# Redesigning a minibinder against a PqqD family protein, one replacement at a time

The target is a PqqD family protein from an unclassified *Brevibacterium*, and the binder is a 93-residue minibinder.

Target sequence: MPRKKDSSPKVHVVDTEYGQVLLNEADGAYLHLNATAALIKSRLDAGDDTDAIVRALVDEYDVDADTARRDVEAFCRALDEKGLR

Starting binder sequence: NRLRRRARRGKIKGSEELERYFREVLRRVLRRGPRASERLKKALSRLIPIVLGYPPEYFSGPPPILEITPLEEYMEEILDVLDELEEILEEEQ

Backbone model:
């Protein structure tokens, strides 16, 4: 079921004091990512894999690796469901 | 400009009109993307806690993605910030 001119999502981002606000052009959703979510998104955009992101979270925030991994994986699923990546 | 914004604000009576106006302004702000000024970012930042309705600890904890929706119960607070955002957008065009 192809759509003309819809080869990839267009997402606008503006930084805030609390993270980032995102607009998904395709569905018009306005979303806020908190500071931790915005960091994870930034690293995903840079091409980091989950293991690298988990290490960064463990190093930056006194959190155990299993908790960080669950959070990153849940976040990635949410990004996919909302068309943000 | 200011007179037009005042007339528009007087027409906003309920949640449907508020949401339409909110989305119109927010789209203009977000399309600035990385070019958004510090002044614009600060005003946008004041809007976030109002429309999320969460206590400040949300902003420092584990990650959620939250959809932003204007709440009618905070209509006047939201309209104040939207007016400021429009003023900034107009002055910086």
């Amino acid at each position: 079921m192809p759509r003309k001119k819809d080869s990839s999502p267009k997402v606008h981002v503006v930084d805030t004091e609390y993270g980032q606000v995102l607009l998904n052009e395709a569905d018009g959703a306005y979303l806020h990512l908190n500071a931790t979510a915005a960091l994870i998104k930034s690293r995903l955009d840079a091409g980091d894999d989950t293991d690298a992101i988990v290490r960064a979270l463990v190093d930056e925030y006194d959190v155990d690796a299993d908790t960080a991994r669950r959070d990153v994986e849940a976040f990635c699923r949410a990004l996919d469901e909302k068309g943000l990546r | 400009n200011r007179l037009r914004r005042r007339a528009r604000r007087g027409k906003i009576k309920g949640s449907e009109e508020l949401e339409r106006y909110f989305r119109e302004v927010l789209r203009r702000v977000l399309r600035r993307g990385p070019r958004a000024s510090e002044r614009l970012k600060k005003a946008l930042s004041r809007l976030i806690p109002i429309v999320l309705g969460y206590p400040p600890e949300y902003f420092s904890g584990p990650p959620p993605i939250l959809e932003i929706t204007p709440l009618e119960e905070y209509m006047e607070e939201i309209l104040d910030v939207l007016d400021e955002l429009e003023e900034i957008l107009e002055e910086e065009q």

Structures and outcomes alike are computed, not measured: they come from a model's scoring of the interface.

## Phenylalanine in place of Leu44

Leu44, on the binder's third helix, sat against the target's Val14 and Thr16, two neighbouring strand residues. Predicted verdict for phenylalanine here: binding worsened, by a wide margin, so the starting design remained the current lead. The model could not place this candidate reliably, which leaves no new contacts to read. A likely reason is that the rigid, bulkier ring did not fit where leucine had.

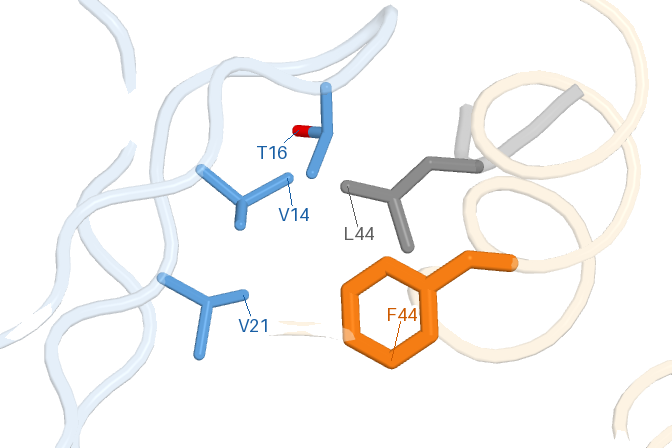
Close-up of Leu44 (gray) and its phenylalanine replacement (orange), with the target's Val14, Thr16 and Val21 in blue. Only one of the repeated predictions is pictured each time, with dashes for its possible hydrogen bonds; some don't hold up in repeat predictions, and the text doesn't count them.

## Phenylalanine in place of Arg27

Arg27, on the binder's second helix, lay against the target's Leu23. The phenylalanine candidate was built from the current lead and was predicted to be the stronger binder of the two, so it became the new lead. Phe27 kept Leu23 and also reached Glu25 and Gly28 on the target. Probably it helped to take a charged side chain away from a greasy leucine. The gain came even though the binder's Arg23 lost its hydrogen bond to the backbone of Gly28.

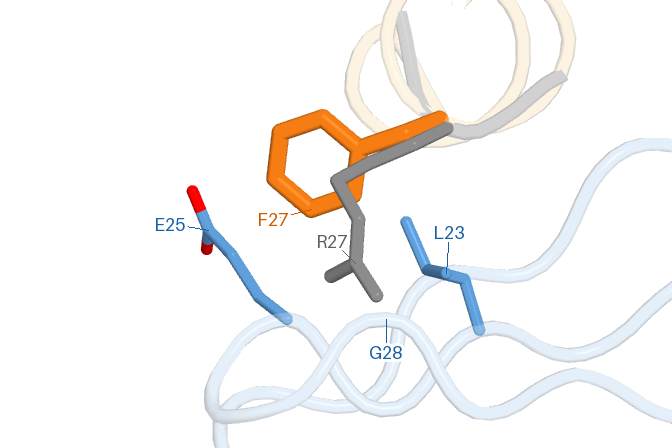
Close-up of phenylalanine in place of Arg27, the old binder laid onto the new pose, with the target's Leu23, Glu25 and Gly28.

## Tyrosine in place of Val29, asparagine in place of Pro63

Val29, on helix 2, only grazed the target's Val14, and Pro63, in a binder loop, only grazed Asp71. The double candidate showed much reduced predicted binding to the target, and the lead stayed put. No trustworthy pose came out, so the contacts can't say which replacement did the damage. Tyrosine's bulk and asparagine's polarity are both plausible culprits.

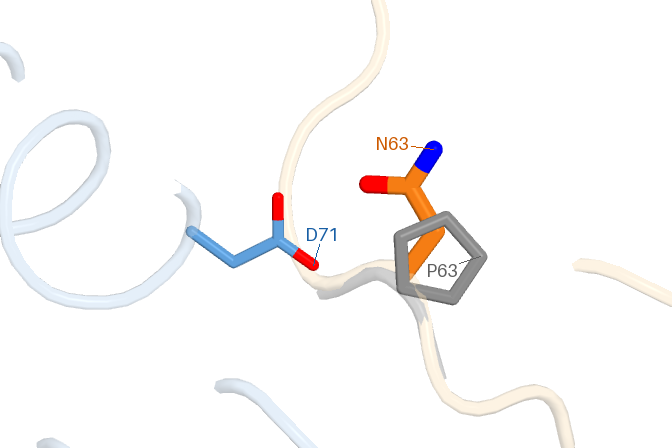
Close-up of asparagine in place of Pro63, with the target's Asp71.

## Aspartate in place of Glu17, alanine in place of Pro64

Glu17, on helix 2, had no steady contact with the target. Pro64, in the loop ahead of the binder's strand, rested on the target's Asp71. This candidate was predicted to bind the target better, and both replacements were carried forward.

Asp17 still touched nothing, while Ala64 formed backbone hydrogen bonds with the target's Asn34. Proline has no backbone N–H and alanine does, which may explain the new bonding. The whole pose shifted, though, and Arg23 regained its bond to Gly28, so the credit can't be assigned cleanly.

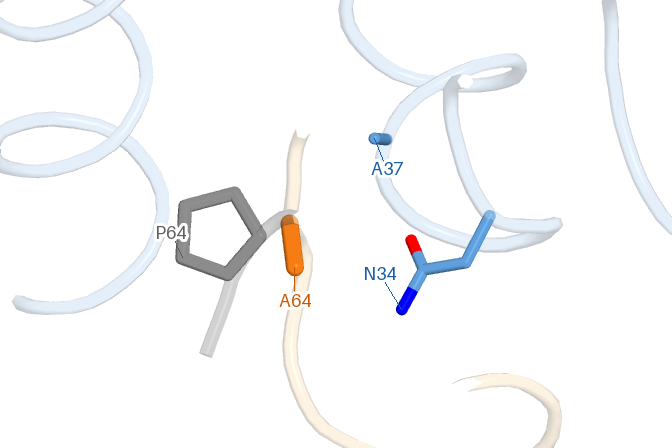
Close-up of alanine in place of Pro64, the old binder laid onto the new pose, with the target's Asn34 and Ala37.

## Aspartate in place of Pro63, serine in place of Ile68

In the shifted pose, Pro63 was well buried against the target's Thr36, Ala37, Ile40, Asp71 and Phe75. Ile68, on the binder's strand, covered Val21, Tyr30, Leu31 and His32 and paired backbone to backbone with Tyr30. With both replaced, the binder was expected to bind far less tightly, and the lead was kept. Neither new residue held a steady contact, and the pose moved again. Putting polar side chains where two greasy ones had been is the likely problem, but the pair was never split.

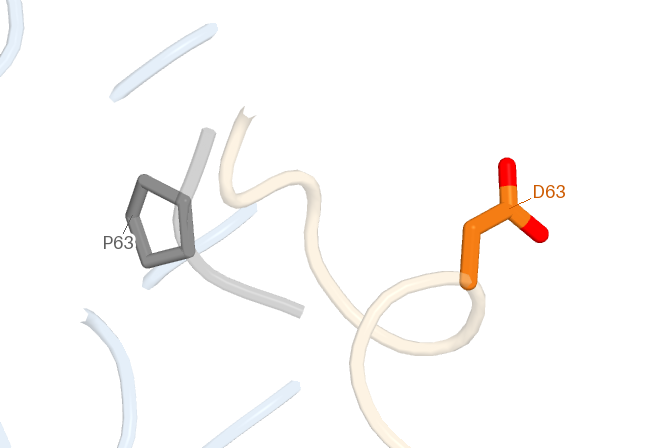
Close-up of aspartate in place of Pro63, the old binder laid onto the new pose, with no target residue close enough to be drawn.

## Isoleucine in place of Leu26, serine in place of Ala64

Leu26, on helix 2, leaned on the target's Tyr30, and Ala64 held its backbone hydrogen bonds with Asn34. Predicted verdict for the pair: binding worsened sharply, and the lead was unchanged. The pose shifted, both positions lost their contacts, and Arg23 let go of Gly28 and Tyr30. Both replacements are mild on paper, and the contacts don't show which one set off the shift.

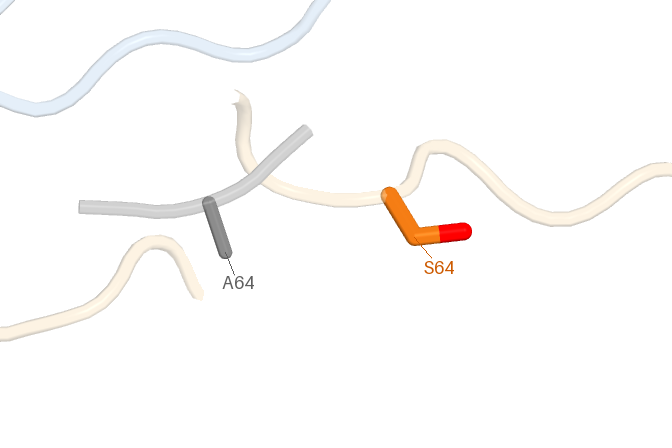
Close-up of serine in place of Ala64, the old binder laid onto the new pose, with no target residue close enough to be drawn.

## Leucine in place of Gly33, arginine in place of Glu67

Gly33, in the loop after helix 2, just brushed the target's Val13 and Val14. Glu67, on the binder's strand, lay along Leu31. Built from the current lead, this candidate was predicted to be much the weaker binder, and it was dropped. The model gave no dependable pose. Adding bulk at a glycine and reversing a charge are both drastic, and either could be to blame.

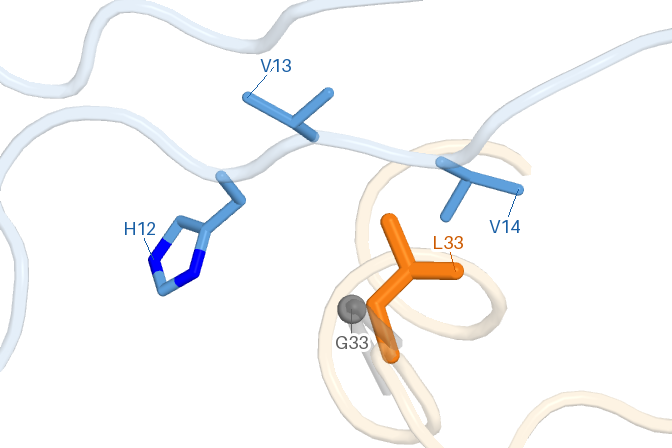
Close-up of leucine in place of Gly33, laid onto the earlier design's pose, with the target's His12, Val13 and Val14.

## Valine in place of Leu66, serine in place of Leu71

Leu66, on the binder's strand, paired backbone to backbone with the target's His32. Leu71, in a loop, had no steady contact. The double candidate showed improved predicted binding to the target and became the new lead. Val66 kept the His32 pairing and Ser71 still touched nothing, while Ile68 gave up its contacts with Leu31 and His32. Nothing in these contacts explains the gain.

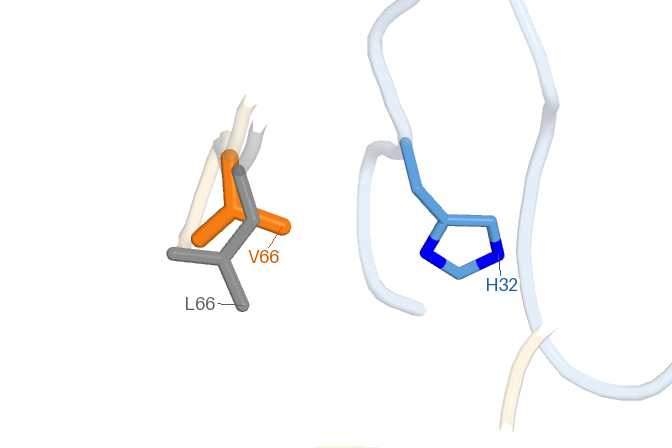
Close-up of valine in place of Leu66, with the target's His32.

## Tyrosine in place of Arg31

Arg31, on helix 2, made only slight contact with the target's His12. The tyrosine candidate was predicted to bind the target about as well as the lead, which was kept. Tyr31 settled more fully against His12, but that bought nothing measurable in the prediction, perhaps because this spot contributes little.

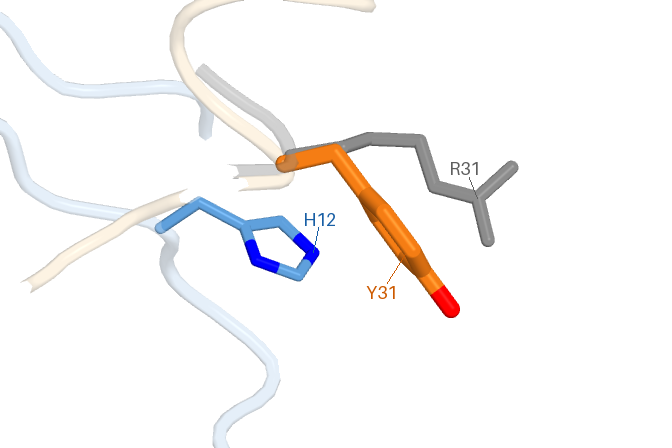
Close-up of tyrosine in place of Arg31, with the target's His12.

## Methionine in place of Leu44

By now Leu44 touched the target's Val14, Thr16 and Val21. With methionine there, the binder was expected to bind just as tightly, and the lead was kept. Met44 held on to Val21 only, while the binder's Leu30 picked up His12 and Leu22. Methionine is greasy like leucine and more flexible than phenylalanine, which probably made it easier to accommodate.

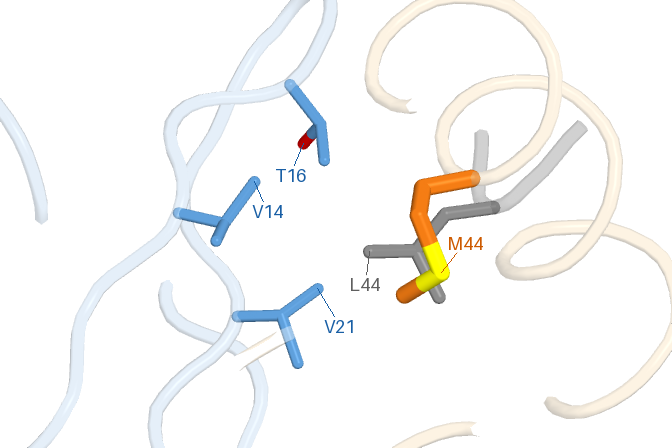
Close-up of methionine in place of Leu44, with the target's Val14, Thr16 and Val21.

## Alanine in place of Phe27

Phe27 lay against the target's Leu23, and its backbone hydrogen-bonded to Tyr30. Predicted verdict for alanine: binding held steady, and the lead was kept. Ala27 made only faint contact with Leu23 and Tyr30, while Arg31 gained His12 and a salt bridge to Glu25. So the aromatic ring looks dispensable here; what both residues share is the absence of arginine's charge.

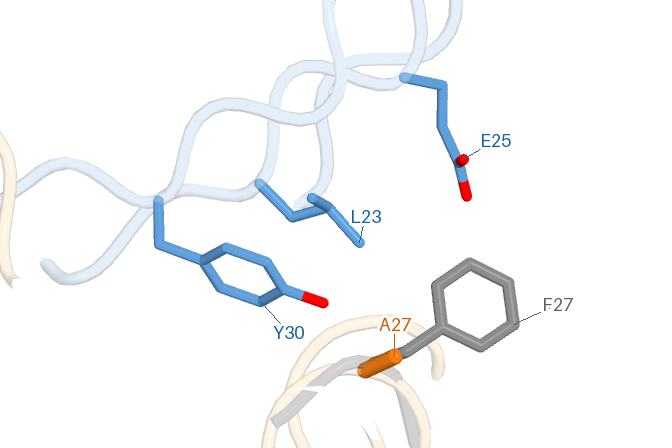
Close-up of alanine in place of Phe27, with the target's Leu23, Glu25 and Tyr30.

## Methionine in place of Leu30

Leu30, on helix 2, nestled among the target's Val14, Val21, Leu23 and Tyr30. The methionine candidate, built from the current lead, was predicted to be neither stronger nor weaker, so the lead stood. Met30 kept all four contacts and added His12, Val13 and Leu22, though the binder's Phe59 came away from His32. One greasy, flexible side chain seems to do about as well as the other.

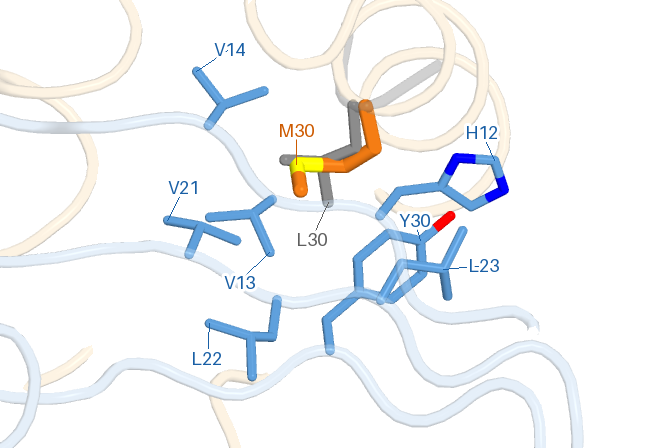
Close-up of methionine in place of Leu30, with the target's His12, Val13, Val14, Val21, Leu22, Leu23 and Tyr30.

## Glutamate in place of Tyr58, glutamine in place of Ala64

Tyr58, in a binder loop, hydrogen-bonded to the target's His32 and Asn34 and lay against both. Ala64 held its backbone bonds with Asn34. Predicted binding was unchanged, and the lead was kept. Glu58 lost every steady contact, while Gln64 kept the backbone bonds and also touched Asn34's side. Tyr58's contacts may therefore be worth little, unless Gln64 made up for their loss.

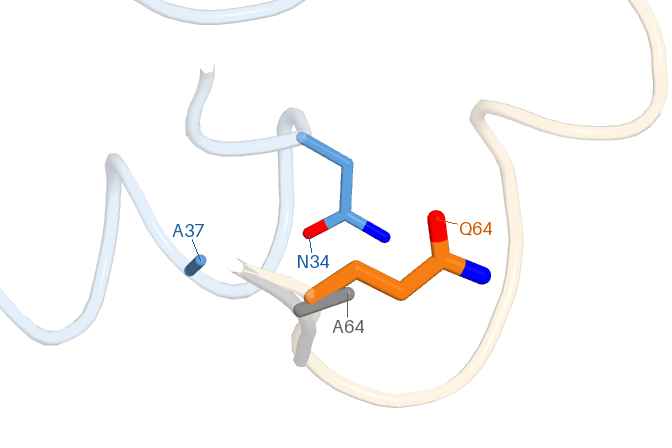
Close-up of glutamine in place of Ala64, with the target's Asn34 and Ala37.

## Lysine in place of Arg31

Arg31 still only skimmed the target's His12. The lysine candidate was predicted to bind about as well as the lead, which was kept. Lys31 rested on His12 and formed a salt bridge with Glu25, as suits its positive charge, yet the prediction didn't move.

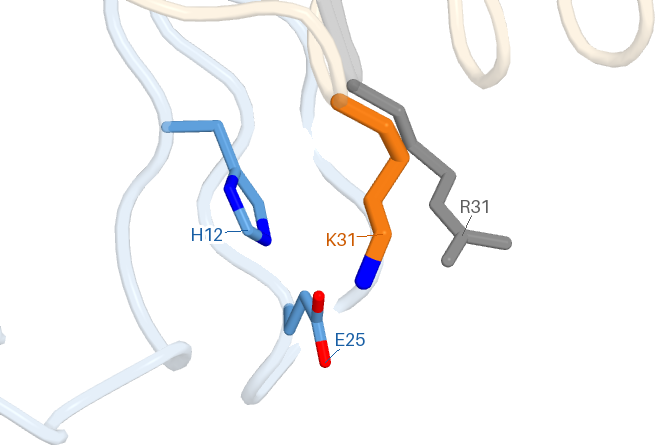
Close-up of lysine in place of Arg31, with the target's His12 and Glu25.

## Histidine in place of Tyr58, serine in place of Phe59

Tyr58 had its contacts with the target's His32 and Asn34, and its neighbour Phe59 also lay on His32. With both replaced, the binder was expected to bind just as tightly, and the lead was kept. His58 turned to Glu17 and Tyr18 instead, hydrogen-bonding to Glu17, and Ser59 touched nothing. The new contacts may have offset the lost ones.

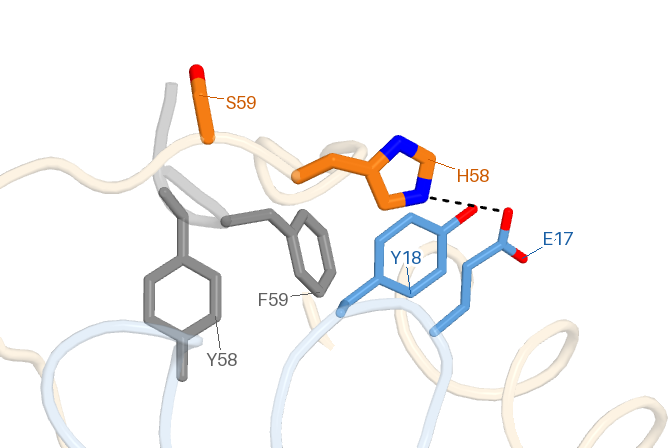
Close-up of histidine in place of Tyr58 and serine in place of Phe59, the old binder laid onto the new pose, with the target's Glu17 and Tyr18.

## Tryptophan in place of Leu44, threonine in place of Ile68

Leu44 touched the target's Val14, Thr16 and Val21, and Ile68 paired with Tyr30's backbone and covered its side chain. Predicted verdict for the pair: binding worsened greatly, and the lead was kept. Trp44 retained only Val21, whereas Thr68 kept its contacts with Tyr30 and added a hydrogen bond to its backbone. Tryptophan's bulk is the likelier suspect, though the pair wasn't separated.

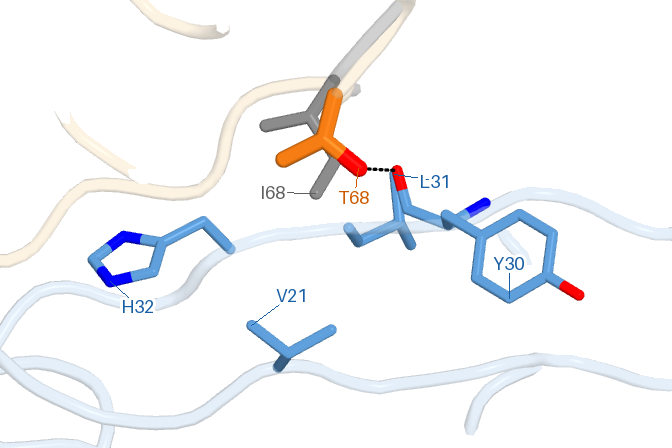
Close-up of threonine in place of Ile68, with the target's Val21, Tyr30, Leu31 and His32.

## The final design

The best candidate overall carried Asp17, Phe27, Ala64, Val66 and Ser71, and was predicted to bind far better than the starting design.

Final binder sequence: NRLRRRARRGKIKGSEDLERYFREVLFRVLRRGPRASERLKKALSRLIPIVLGYPPEYFSGPPAIVEITPSEEYMEEILDVLDELEEILEEEQ

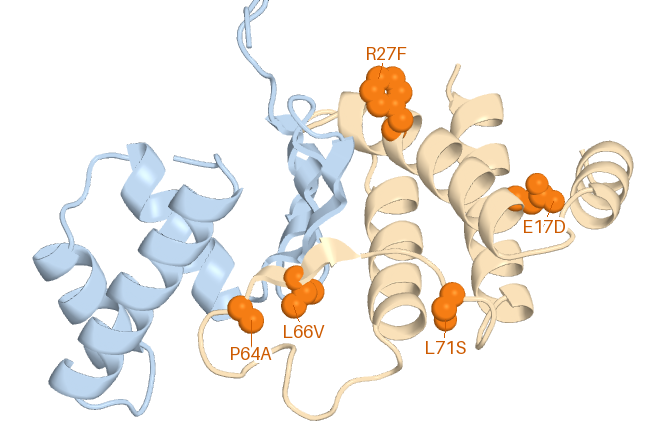
The whole final complex, with the target in pale blue, the binder in pale orange and the side chains that differ from the start as orange spheres.

## What this target wants from a binder

The predictions favor a greasy face on helices 2 and 3 set against the target's strands. Position 44 wants a flexible aliphatic chain: leucine and methionine were equivalent, phenylalanine failed alone, and tryptophan failed in a pair. Position 30 accepts leucine or methionine. Position 27 does well without arginine's charge, and either phenylalanine or alanine will serve. Position 31 is forgiving.

On the loop and strand, keep Pro63 and Ile68. Polar replacements at each appeared only in failing pairs, so that advice is cautious. Position 64 should probably not be proline, so that its backbone can bond with Asn34; alanine and glutamine both managed this, while serine lost it alongside a change at Leu26. Valine is fine at 66. Tyr58 and Phe59 look replaceable, though they were tested only in pairs.

Be wary of adding bulk at Val29 or Gly33, or reversing the charge at Glu67, none of which was tested alone. Arg23 and Ser45, whose side chains hydrogen-bond to the backbones of the target's Gly28 and Glu17, were never varied; keeping them is the safe choice.